# A minibinder for a Brassica zinc-binding domain protein

The binder covers a largely helical surface of the target, a reverse transcriptase zinc-binding domain-containing protein from Brassica. Exposed tryptophans, a phenylalanine and prolines make much of this surface nonpolar, with positively charged arginines among them.

Target sequence: MPRYSASRTWEELRNRAPLVSWSSSVWFKMATPRHAFLMWIAHNDRMPTRVRLSSWGLGTSTSCCFCDSALETKDHLLLGCEISEQIWKLVLRRLGYTHSAFMTWTSFIEWISLKDSTTPLILKRLVAHATIYNIWAERNKRLHQGISSTPQTIYKLIDRNIRDTILGKKNIKKSFKTLMLSWLRNV

The starting design has 64 residues, forming two helices joined by a loop.

Starting sequence: MTILELLDEYYEPEEKIFIKWAKDMEDDDDEEDYDKLYKILQKKFDEFEKEFKERIKKDKEKNQ

This is the structural model for those sequences.
Amino acid sequence: MPRYSASRTWEELRNRAPLVSWSSSVWFKMATPRHAFLMWIAHNDRMPTRVRLSSWGLGTSTSCCFCDSALETKDHLLLGCEISEQIWKLVLRRLGYTHSAFMTWTSFIEWISLKDSTTPLILKRLVAHATIYNIWAERNKRLHQGISSTPQTIYKLIDRNIRDTILGKKNIKKSFKTLMLSWLRNV
Amino acid sequence: MTILELLDEYYEPEEKIFIKWAKDMEDDDDEEDYDKLYKILQKKFDEFEKEFKERIKKDKEKNQ
């Protein structure tokens, strides 16, 4: 006869709890699937950063691919590195914010989870997704191909991604016209 | 074996599965379907990372 235990019951409840209160920040109806996949990877600590690869036993440097002066962790690479911070500054200013870039992944996720009066939530999420994706793409290009782009060039790619996404869905939902007006307001 | 080859071997197939699954659910507004996808991805990445660590360990043993 099996016995009930407090420890087993706690594990069963924990395992049945929703994995993600953040799920709509990672996936939402308008999301670009490739960008959303990377967001899932980043949020769940599955990114193959140099720190993570080294922890698996690969004989690789752990230094940030961008700055070579800090460890390549998810938070540093995507948010805290000088290169990434410059990109975020451009993006946030475009959206109408005057704040500095994010310092932690937790604060970043909180930001894209909250409605505010500055920017429509869908636009915040589209821009956040594209920014994370293009920072990671730049990291891979520098690491594997020796090709570097400036923060301004990366920002232009992000702008192109957002315009293409909104325009590609304009004829399906008329409410997306307001998203394009919001994105173009601070050009 | 380069980092690019590892990324292609382990991450790209899972990205393709995710994209297909996400497109299949675009007409379904049920957030619980996304929770099911995320649980499947967590399991797949747990298995992938275990297999990857074992391959690195075996490569080190061969080079010793």
């Amino acid at each position: 006869m099996p016995r009930y235990s407090a420890s087993r019951t706690w594990e069963e409840l924990r395992n049945r709890a929703p994995l993600v209160s953040w799920s709509s920040s990672v996936w939402f109806k308008m999301a670009t699937p490739r960008h959303a996949f990377l967001m899932w990877i980043a949020h769940n600590d599955r990114m193959p950063t140099r720190v993570r690869l080294s922890s698996w036993g690969l004989g690789t440097s752990t230094s940030c691919c961008f700055c070579d002066s800090a460890l390549e962790t998810k938070d540093h690479l995507l948010l805290g590195c000088e290169i990434s911070e410059q990109i975020w500054k451009l993006v946030l200013r475009r959206l109408g914010y005057t704040h500095s870039a994010f310092m932690t992944w937790t604060s970043f996720i909180e930001w894209i989870s909250l409605k505010d009066s500055t920017t429509p939530l869908i636009l915040k999420r589209l821009v956040a997704h594209a920014t994370i994706y293009n920072i990671w793409a730049e990291r891979n290009k520098r690491l594997h191909q020796g090709i570097s782009s400036t923060p301004q060039t990366i920002y232009k790619l992000i702008d192109r991604n957002i315009r293409d996404t909104i325009l590609g869905k304009k004829n399906i939902k008329k409410s997306f016209k307001t998203l394009m007006l919001s994105w173009l307001r601070n050009v | 074996m380069t980092i690019l080859e590892l990324l292609d071997e382990y991450y790209e197939p899972e990205e393709k599965i995710f994209i297909k699954w996400a497109k299949d659910m675009e007409d379904d507004d049920d957030e619980e379907d996304y929770d099911k996808l995320y649980k499947i991805l967590q399991k797949k990445f747990d298995e992938f990372e275990k297999e990857f660590k074992e391959r690195i360990k075996k490569d080190k043993e061969k080079n010793q």

Every structure here is computed, and every outcome is inferred from those models rather than measured. Each round mutates the current lead, initially the starting design, and is compared with it. Target residues are labelled as such; all others belong to the binder.

## Round 1: E14W, E15Y, I56W

On the first helix, E14 and E15 lie against target F37, and E15 forms a salt bridge with target R34. On the second, I56 touches target W56, G57 and L58.

The three aromatic replacements are expected to hurt and are dropped. W14 reaches target W40, but Y15 loses the salt bridge and the binder's W56 touches only target L58. The binder shifts, perhaps to accommodate the bulk, and F45 leaves target F37.

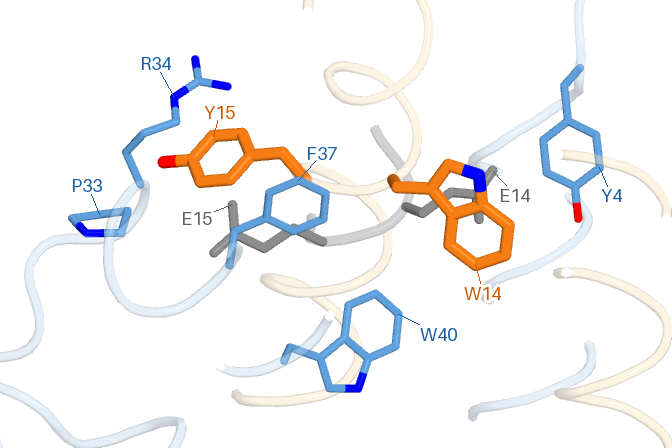
E15Y and E14W near target P33, R34, F37 and W40, with the old binder overlaid on the new pose, old side chains gray, new ones orange and target residues blue. These views use one predicted model apiece and draw its polar contacts as dashes; the description keeps to bonds found in a majority of the models.

## Round 2: L41Y, D46V, K53T

Along the second helix, L41 rests on target W40, D46 pairs with target R46, and K53 lies against target W56.

This set is expected to hurt badly, so the lead stands. The variant cannot be placed reliably on the target, leaving no contacts to interpret. Crowding by the tyrosine and loss of the charge pair are possible causes.

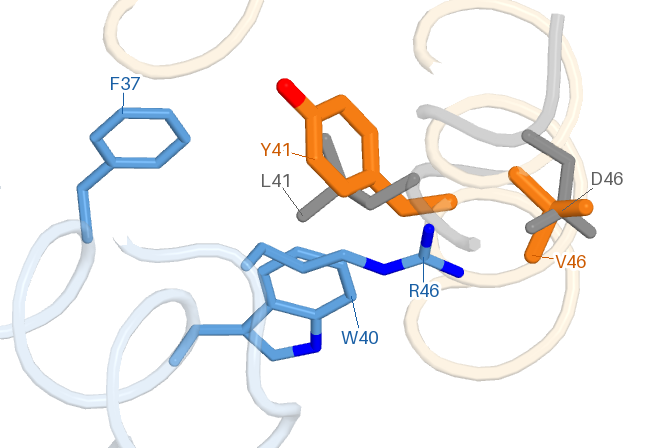
L41Y and D46V near target F37, W40 and R46, with the variant overlaid on the earlier pose.

## Round 3: Y34L, Q42N

Early in the second helix, Y34 touches and hydrogen-bonds to target W27. Q42 sits against target W40 and hydrogen-bonds to target N44 and R46.

Little difference is expected, and neither mutation is kept. L34 still touches target W27, while the shorter N42 retains target W40 and R46 but loses the bond to target N44. The lost hydrogen bonds appear dispensable here.

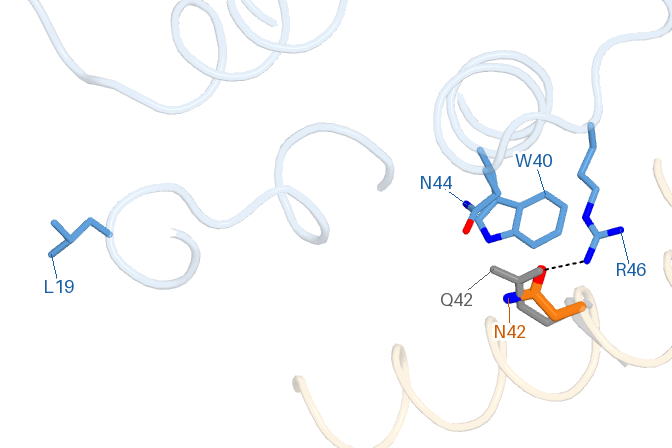
Q42N beside target W40, N44 and R46.

## Round 4: I3F, Y11D, Q42S

Near the N-terminus, I3 touches target L53 and H144. Y11 contacts target I41, R46 and P48, bonding to the arginine's backbone, while Q42 meets target W40, N44 and R46.

The combination is expected to neither help nor hurt, and the lead is unchanged. D11 has no lasting contact, and S42 keeps only target W40. In a shifted pose, F3 finds target I41, P48 and W136, which may offset those losses.

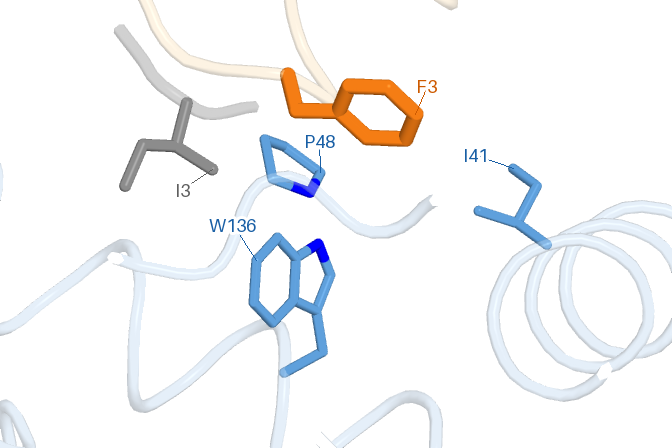
I3F near target I41, P48 and W136, with the old binder overlaid on the new pose.

## Round 5: Y34F, L41F

Phenylalanine replaces both Y34, the hydrogen-bond partner of target W27, and L41, a neighbour of target W40.

The pair is expected to hurt and is set aside. F41 stays on target W40, but F34 moves to target W22 and S23. As the binder shifts, F18 also leaves target W27, so poorer coverage of that tryptophan may be the cost.

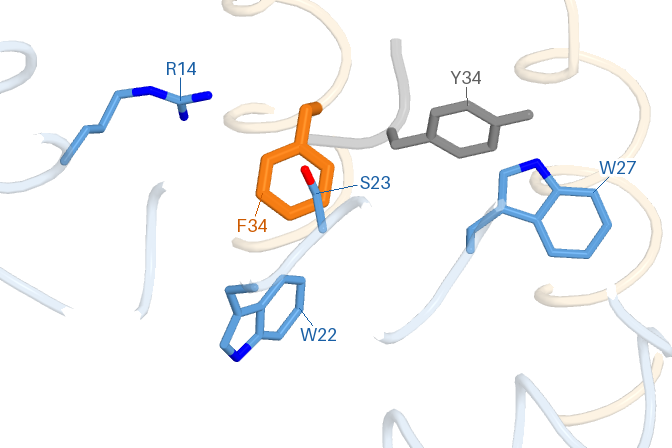
Y34F among target W22, S23 and W27.

## Round 6: A22V, Y34L

A22 and Y34 sit on opposite sides of the binder's loop, and both touch target W27.

Together the mutations are expected to help greatly, and this variant becomes the current lead. V22 spans target W27 and P33, while L34 stays on target W27. In the loop, D28 gains a hydrogen bond to target W27 and contact with target K29. A closer nonpolar fit is the likely reason. Y34L brings no gain alongside Q42N in round 3, which points toward valine, though neither mutation is tested alone.

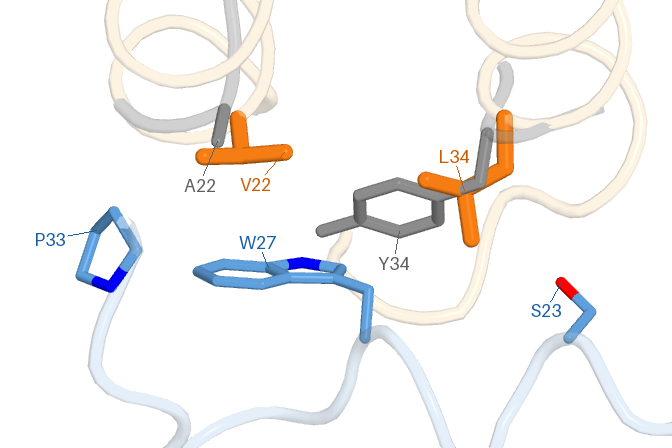
A22V and Y34L around target S23, W27 and P33.

## Round 7: E9L, Y38D, Q42H

E9 has no stable target partner. On the second helix, Y38 lies against target W22, S23 and W40, and Q42 bonds to target N44 and R46.

These changes are expected to hurt severely and are discarded. D38 hydrogen-bonds to target W40, and H42 preserves the glutamine's bonds. However, the binder moves, V22 leaves target W27 and E15 leaves target F37. That rearrangement may explain the result, but no single mutation can be blamed.

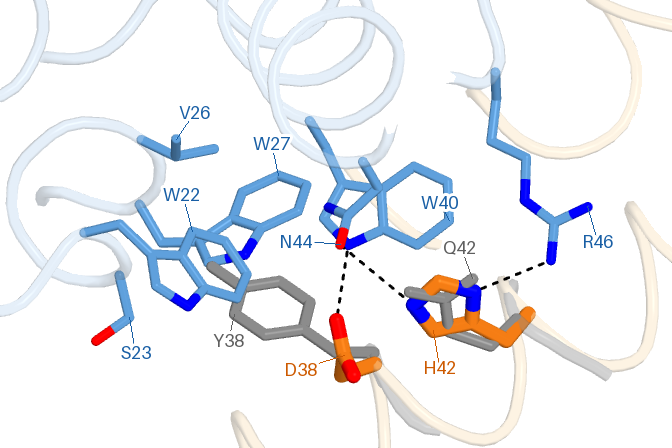
Y38D and Q42H near target W22, W40, N44 and R46.

## Round 8: V22M, F45E

V22 touches target W27 and P33. F45 sits at the centre of the interface, against target F37, W40, I41 and R46.

The lead stays, as this pair is expected to hurt greatly. In an altered pose, M22 additionally reaches target A31 and A36, but E45 retains only target R46. A carboxylate is probably a poor substitute for a ring covering nonpolar side chains, although methionine's bulk may contribute.

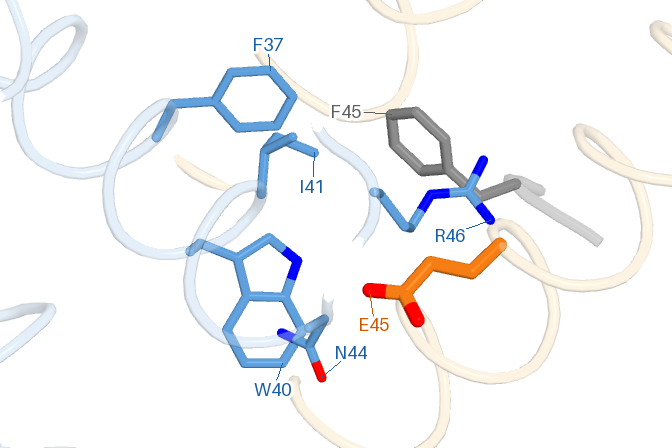
F45E facing target F37, W40, I41 and R46.

## Round 9: E5D, L7K, Y38A

E5 makes no lasting contact, L7 rests on target P48, and Y38 covers target W22, S23 and W40.

The trio is expected to hurt considerably and is not adopted. D5 bonds through the backbone with target H144, but K7 leaves target P48. A38 still touches both tryptophans, though with only a methyl group. Reduced burial at either position 7 or 38 could be responsible.

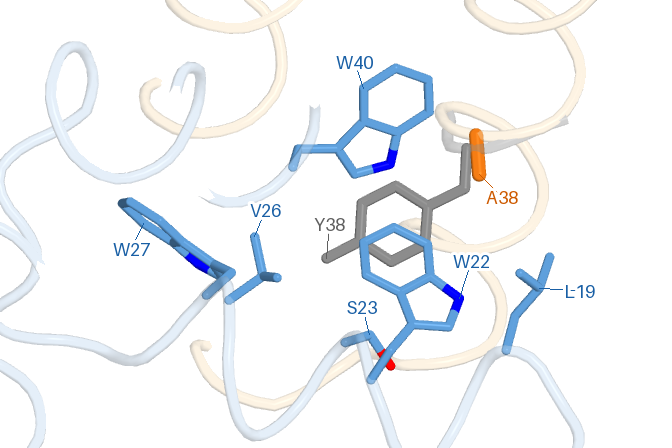
Y38A beside target W22, S23 and W40.

## Round 10: F18D, Q42F, E49Q

F18 nestles against target P33, A36 and F37, and Q42 bonds to target N44 and R46. E49 forms salt bridges with target R46 and R52.

Changing all three is expected to hurt badly, and the lead is retained. No dependable bound arrangement emerges. Plausibly, the mutations put charge on a nonpolar patch while depriving the target's arginines of favourable partners.

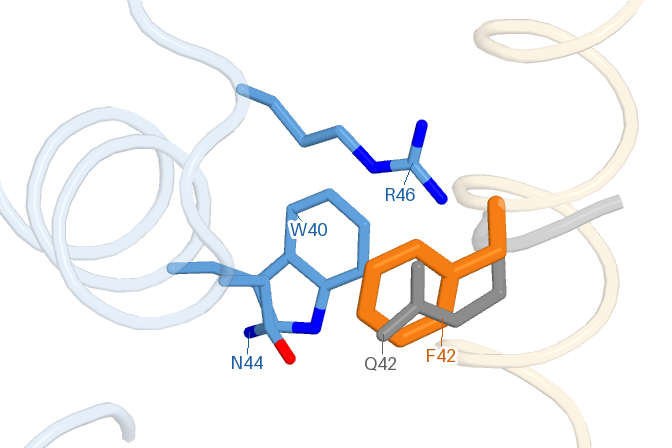
Q42F near target W40, N44 and R46, with the variant overlaid on the earlier pose.

## Round 11: I3F, Y38G

In the current lead, I3 only grazes target L53, while Y38 lies across target W22, S23 and W40.

This pairing is expected to hurt greatly and is dropped. F3 reaches target L58, but G38 scarcely meets target W40, and D28 loses its hold on target W27 and K29. Glycine is the likelier culprit, since it removes a contacting side chain and tends to destabilize helices, but its effect is not isolated.

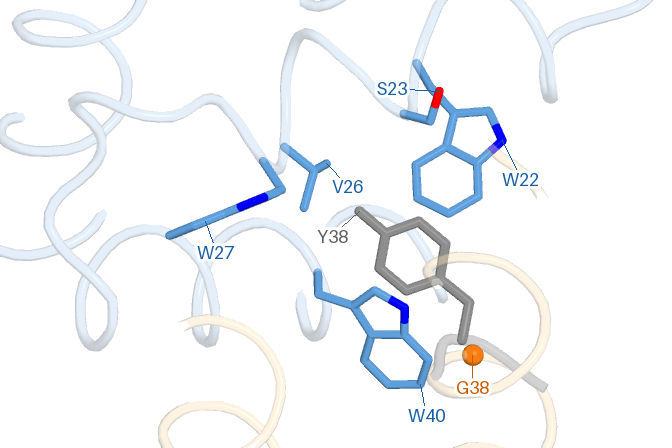
Y38G near target W22, S23 and W40.

## Round 12: E14I, D28P, Y38D

E14 touches target F37, and loop residue D28 bonds to target W27 and contacts target K29. Y38 meets target W22, S23 and W40.

The set is expected to help, and all three mutations join the current lead. I14 offers target F37 a nonpolar neighbour, while P28 keeps target K29 and may stiffen the loop. D38 touches target V20 and hydrogen-bonds to target W22 and W40.

Unlike alanine or glycine, aspartate has a side chain that can accept bonds from tryptophan NH groups, perhaps compensating for the missing ring. Yet Y38D also appears in the unfavourable round 7, so the accompanying mutations evidently matter.

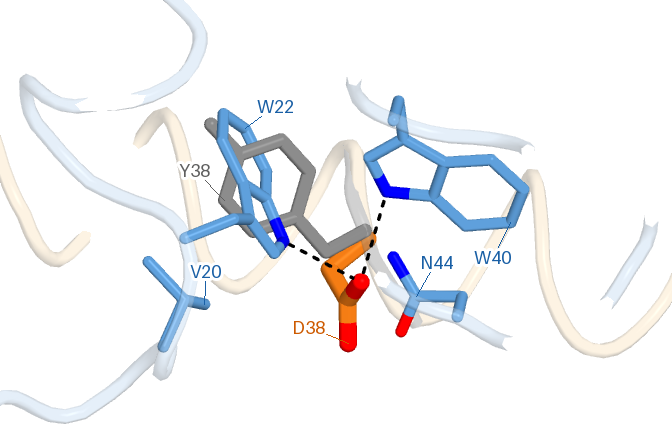
Y38D near target V20, W22 and W40, with the old binder overlaid on the new pose.

## Round 13: D35S, I56V

Toward opposite ends of the second helix, D35 touches target V20, and I56 contacts target W56, G57 and L58.

No appreciable change is expected, so the lead holds. S35 only brushes target L19 and V20, and V56 loses target W56. F52 picks up target L58, possibly making up for the smaller side chains.

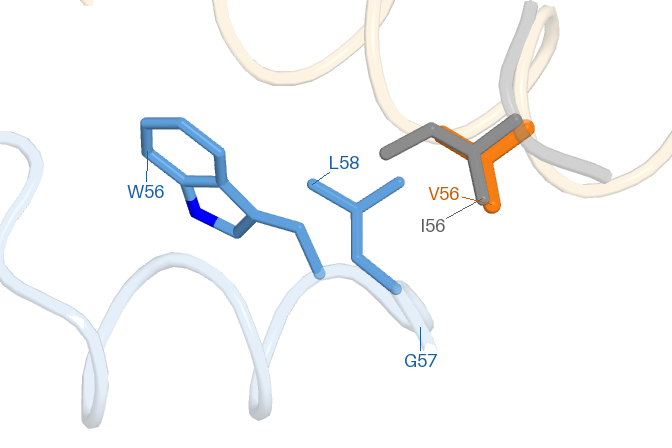
I56V beside target W56, G57 and L58.

## Round 14: E32I, F52N, K53N

E32 has no steady partner on the target, whereas F52 and K53 both lean on target W56.

These mutations are expected to hurt severely and are not carried forward. I32 remains unengaged. N52 still touches target W56, but N53 hardly does, and D38 loses its bond to target W22. Short, polar asparagines probably cover a tryptophan poorly and may weaken the helix.

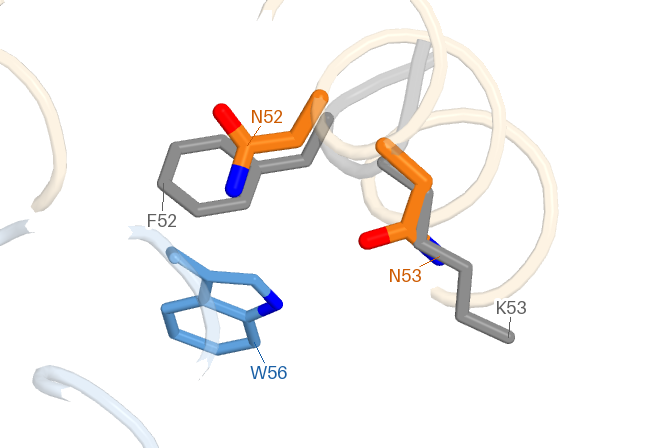
F52N and K53N at target W56, with the old binder overlaid on the new pose.

## Round 15: K36E, I56V, D59E

On the second helix, K36 and D59 make no lasting target contact, while I56 touches target W56, G57 and L58.

The expected effect is about neutral, leaving the lead in place. E36 and E59 stay unengaged, V56 keeps target G57 and L58, and F52 again gains target L58. Valine seems tolerated at this edge.

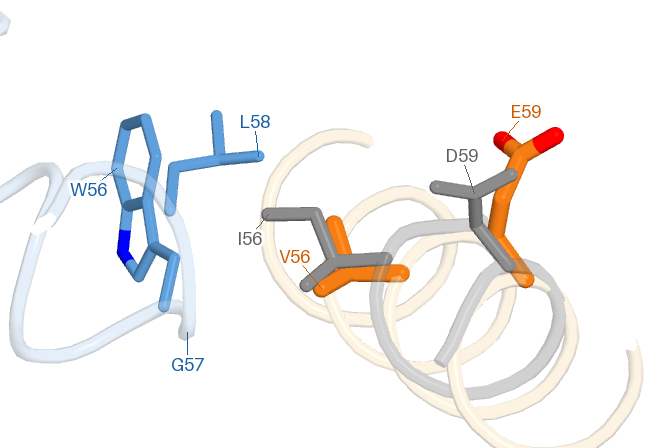
I56V and D59E with target W56, G57 and L58.

## What the target wants from a binder

The best design comes from round 12 and carries E14I, A22V, D28P, Y34L and Y38D. Together, these mutations are expected to help greatly relative to the start, and the interface is modelled with confidence.

Final sequence: MTILELLDEYYEPIEKIFIKWVKDMEDPDDEEDLDKLDKILQKKFDEFEKEFKERIKKDKEKNQ

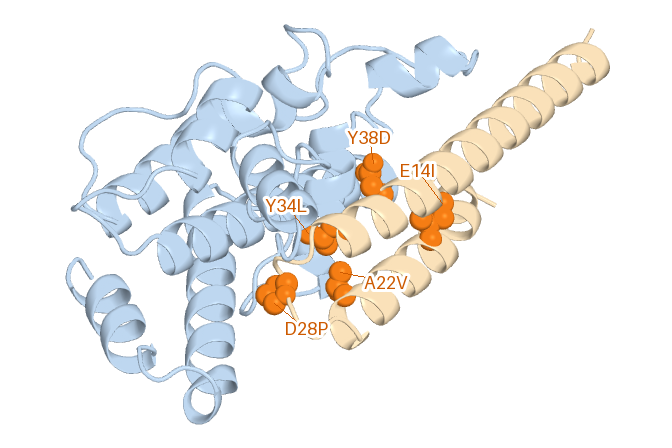
The whole final complex, with the target pale blue, the binder pale orange and side chains that differ from the start as orange spheres.

Because mutations come in groups, preferences at single positions are inferences. The predictions favour a nonpolar centre, with aromatic F18 and F45 and aliphatic I14 and L41 covering the patch around target F37 and W40. They favour modest aliphatic side chains, V22 and L34, at target W27. Toward the edges, they favour L7 on target P48, F52 and the long K53 on target W56, and isoleucine or valine at binder position 56.

Around this packing, the favoured design pairs E15, D46 and E49 with the target's arginines and offers D38 as a hydrogen-bond acceptor to target W22 and W40. Binder position 42 appears to tolerate smaller polar residues.

The predictions disfavour combinations that put charge at binder positions 7, 18 or 45, reduce 38 to alanine or glycine, enlarge 41 to an aromatic, shorten 52 and 53 to asparagine, or remove the acids facing the target's arginines.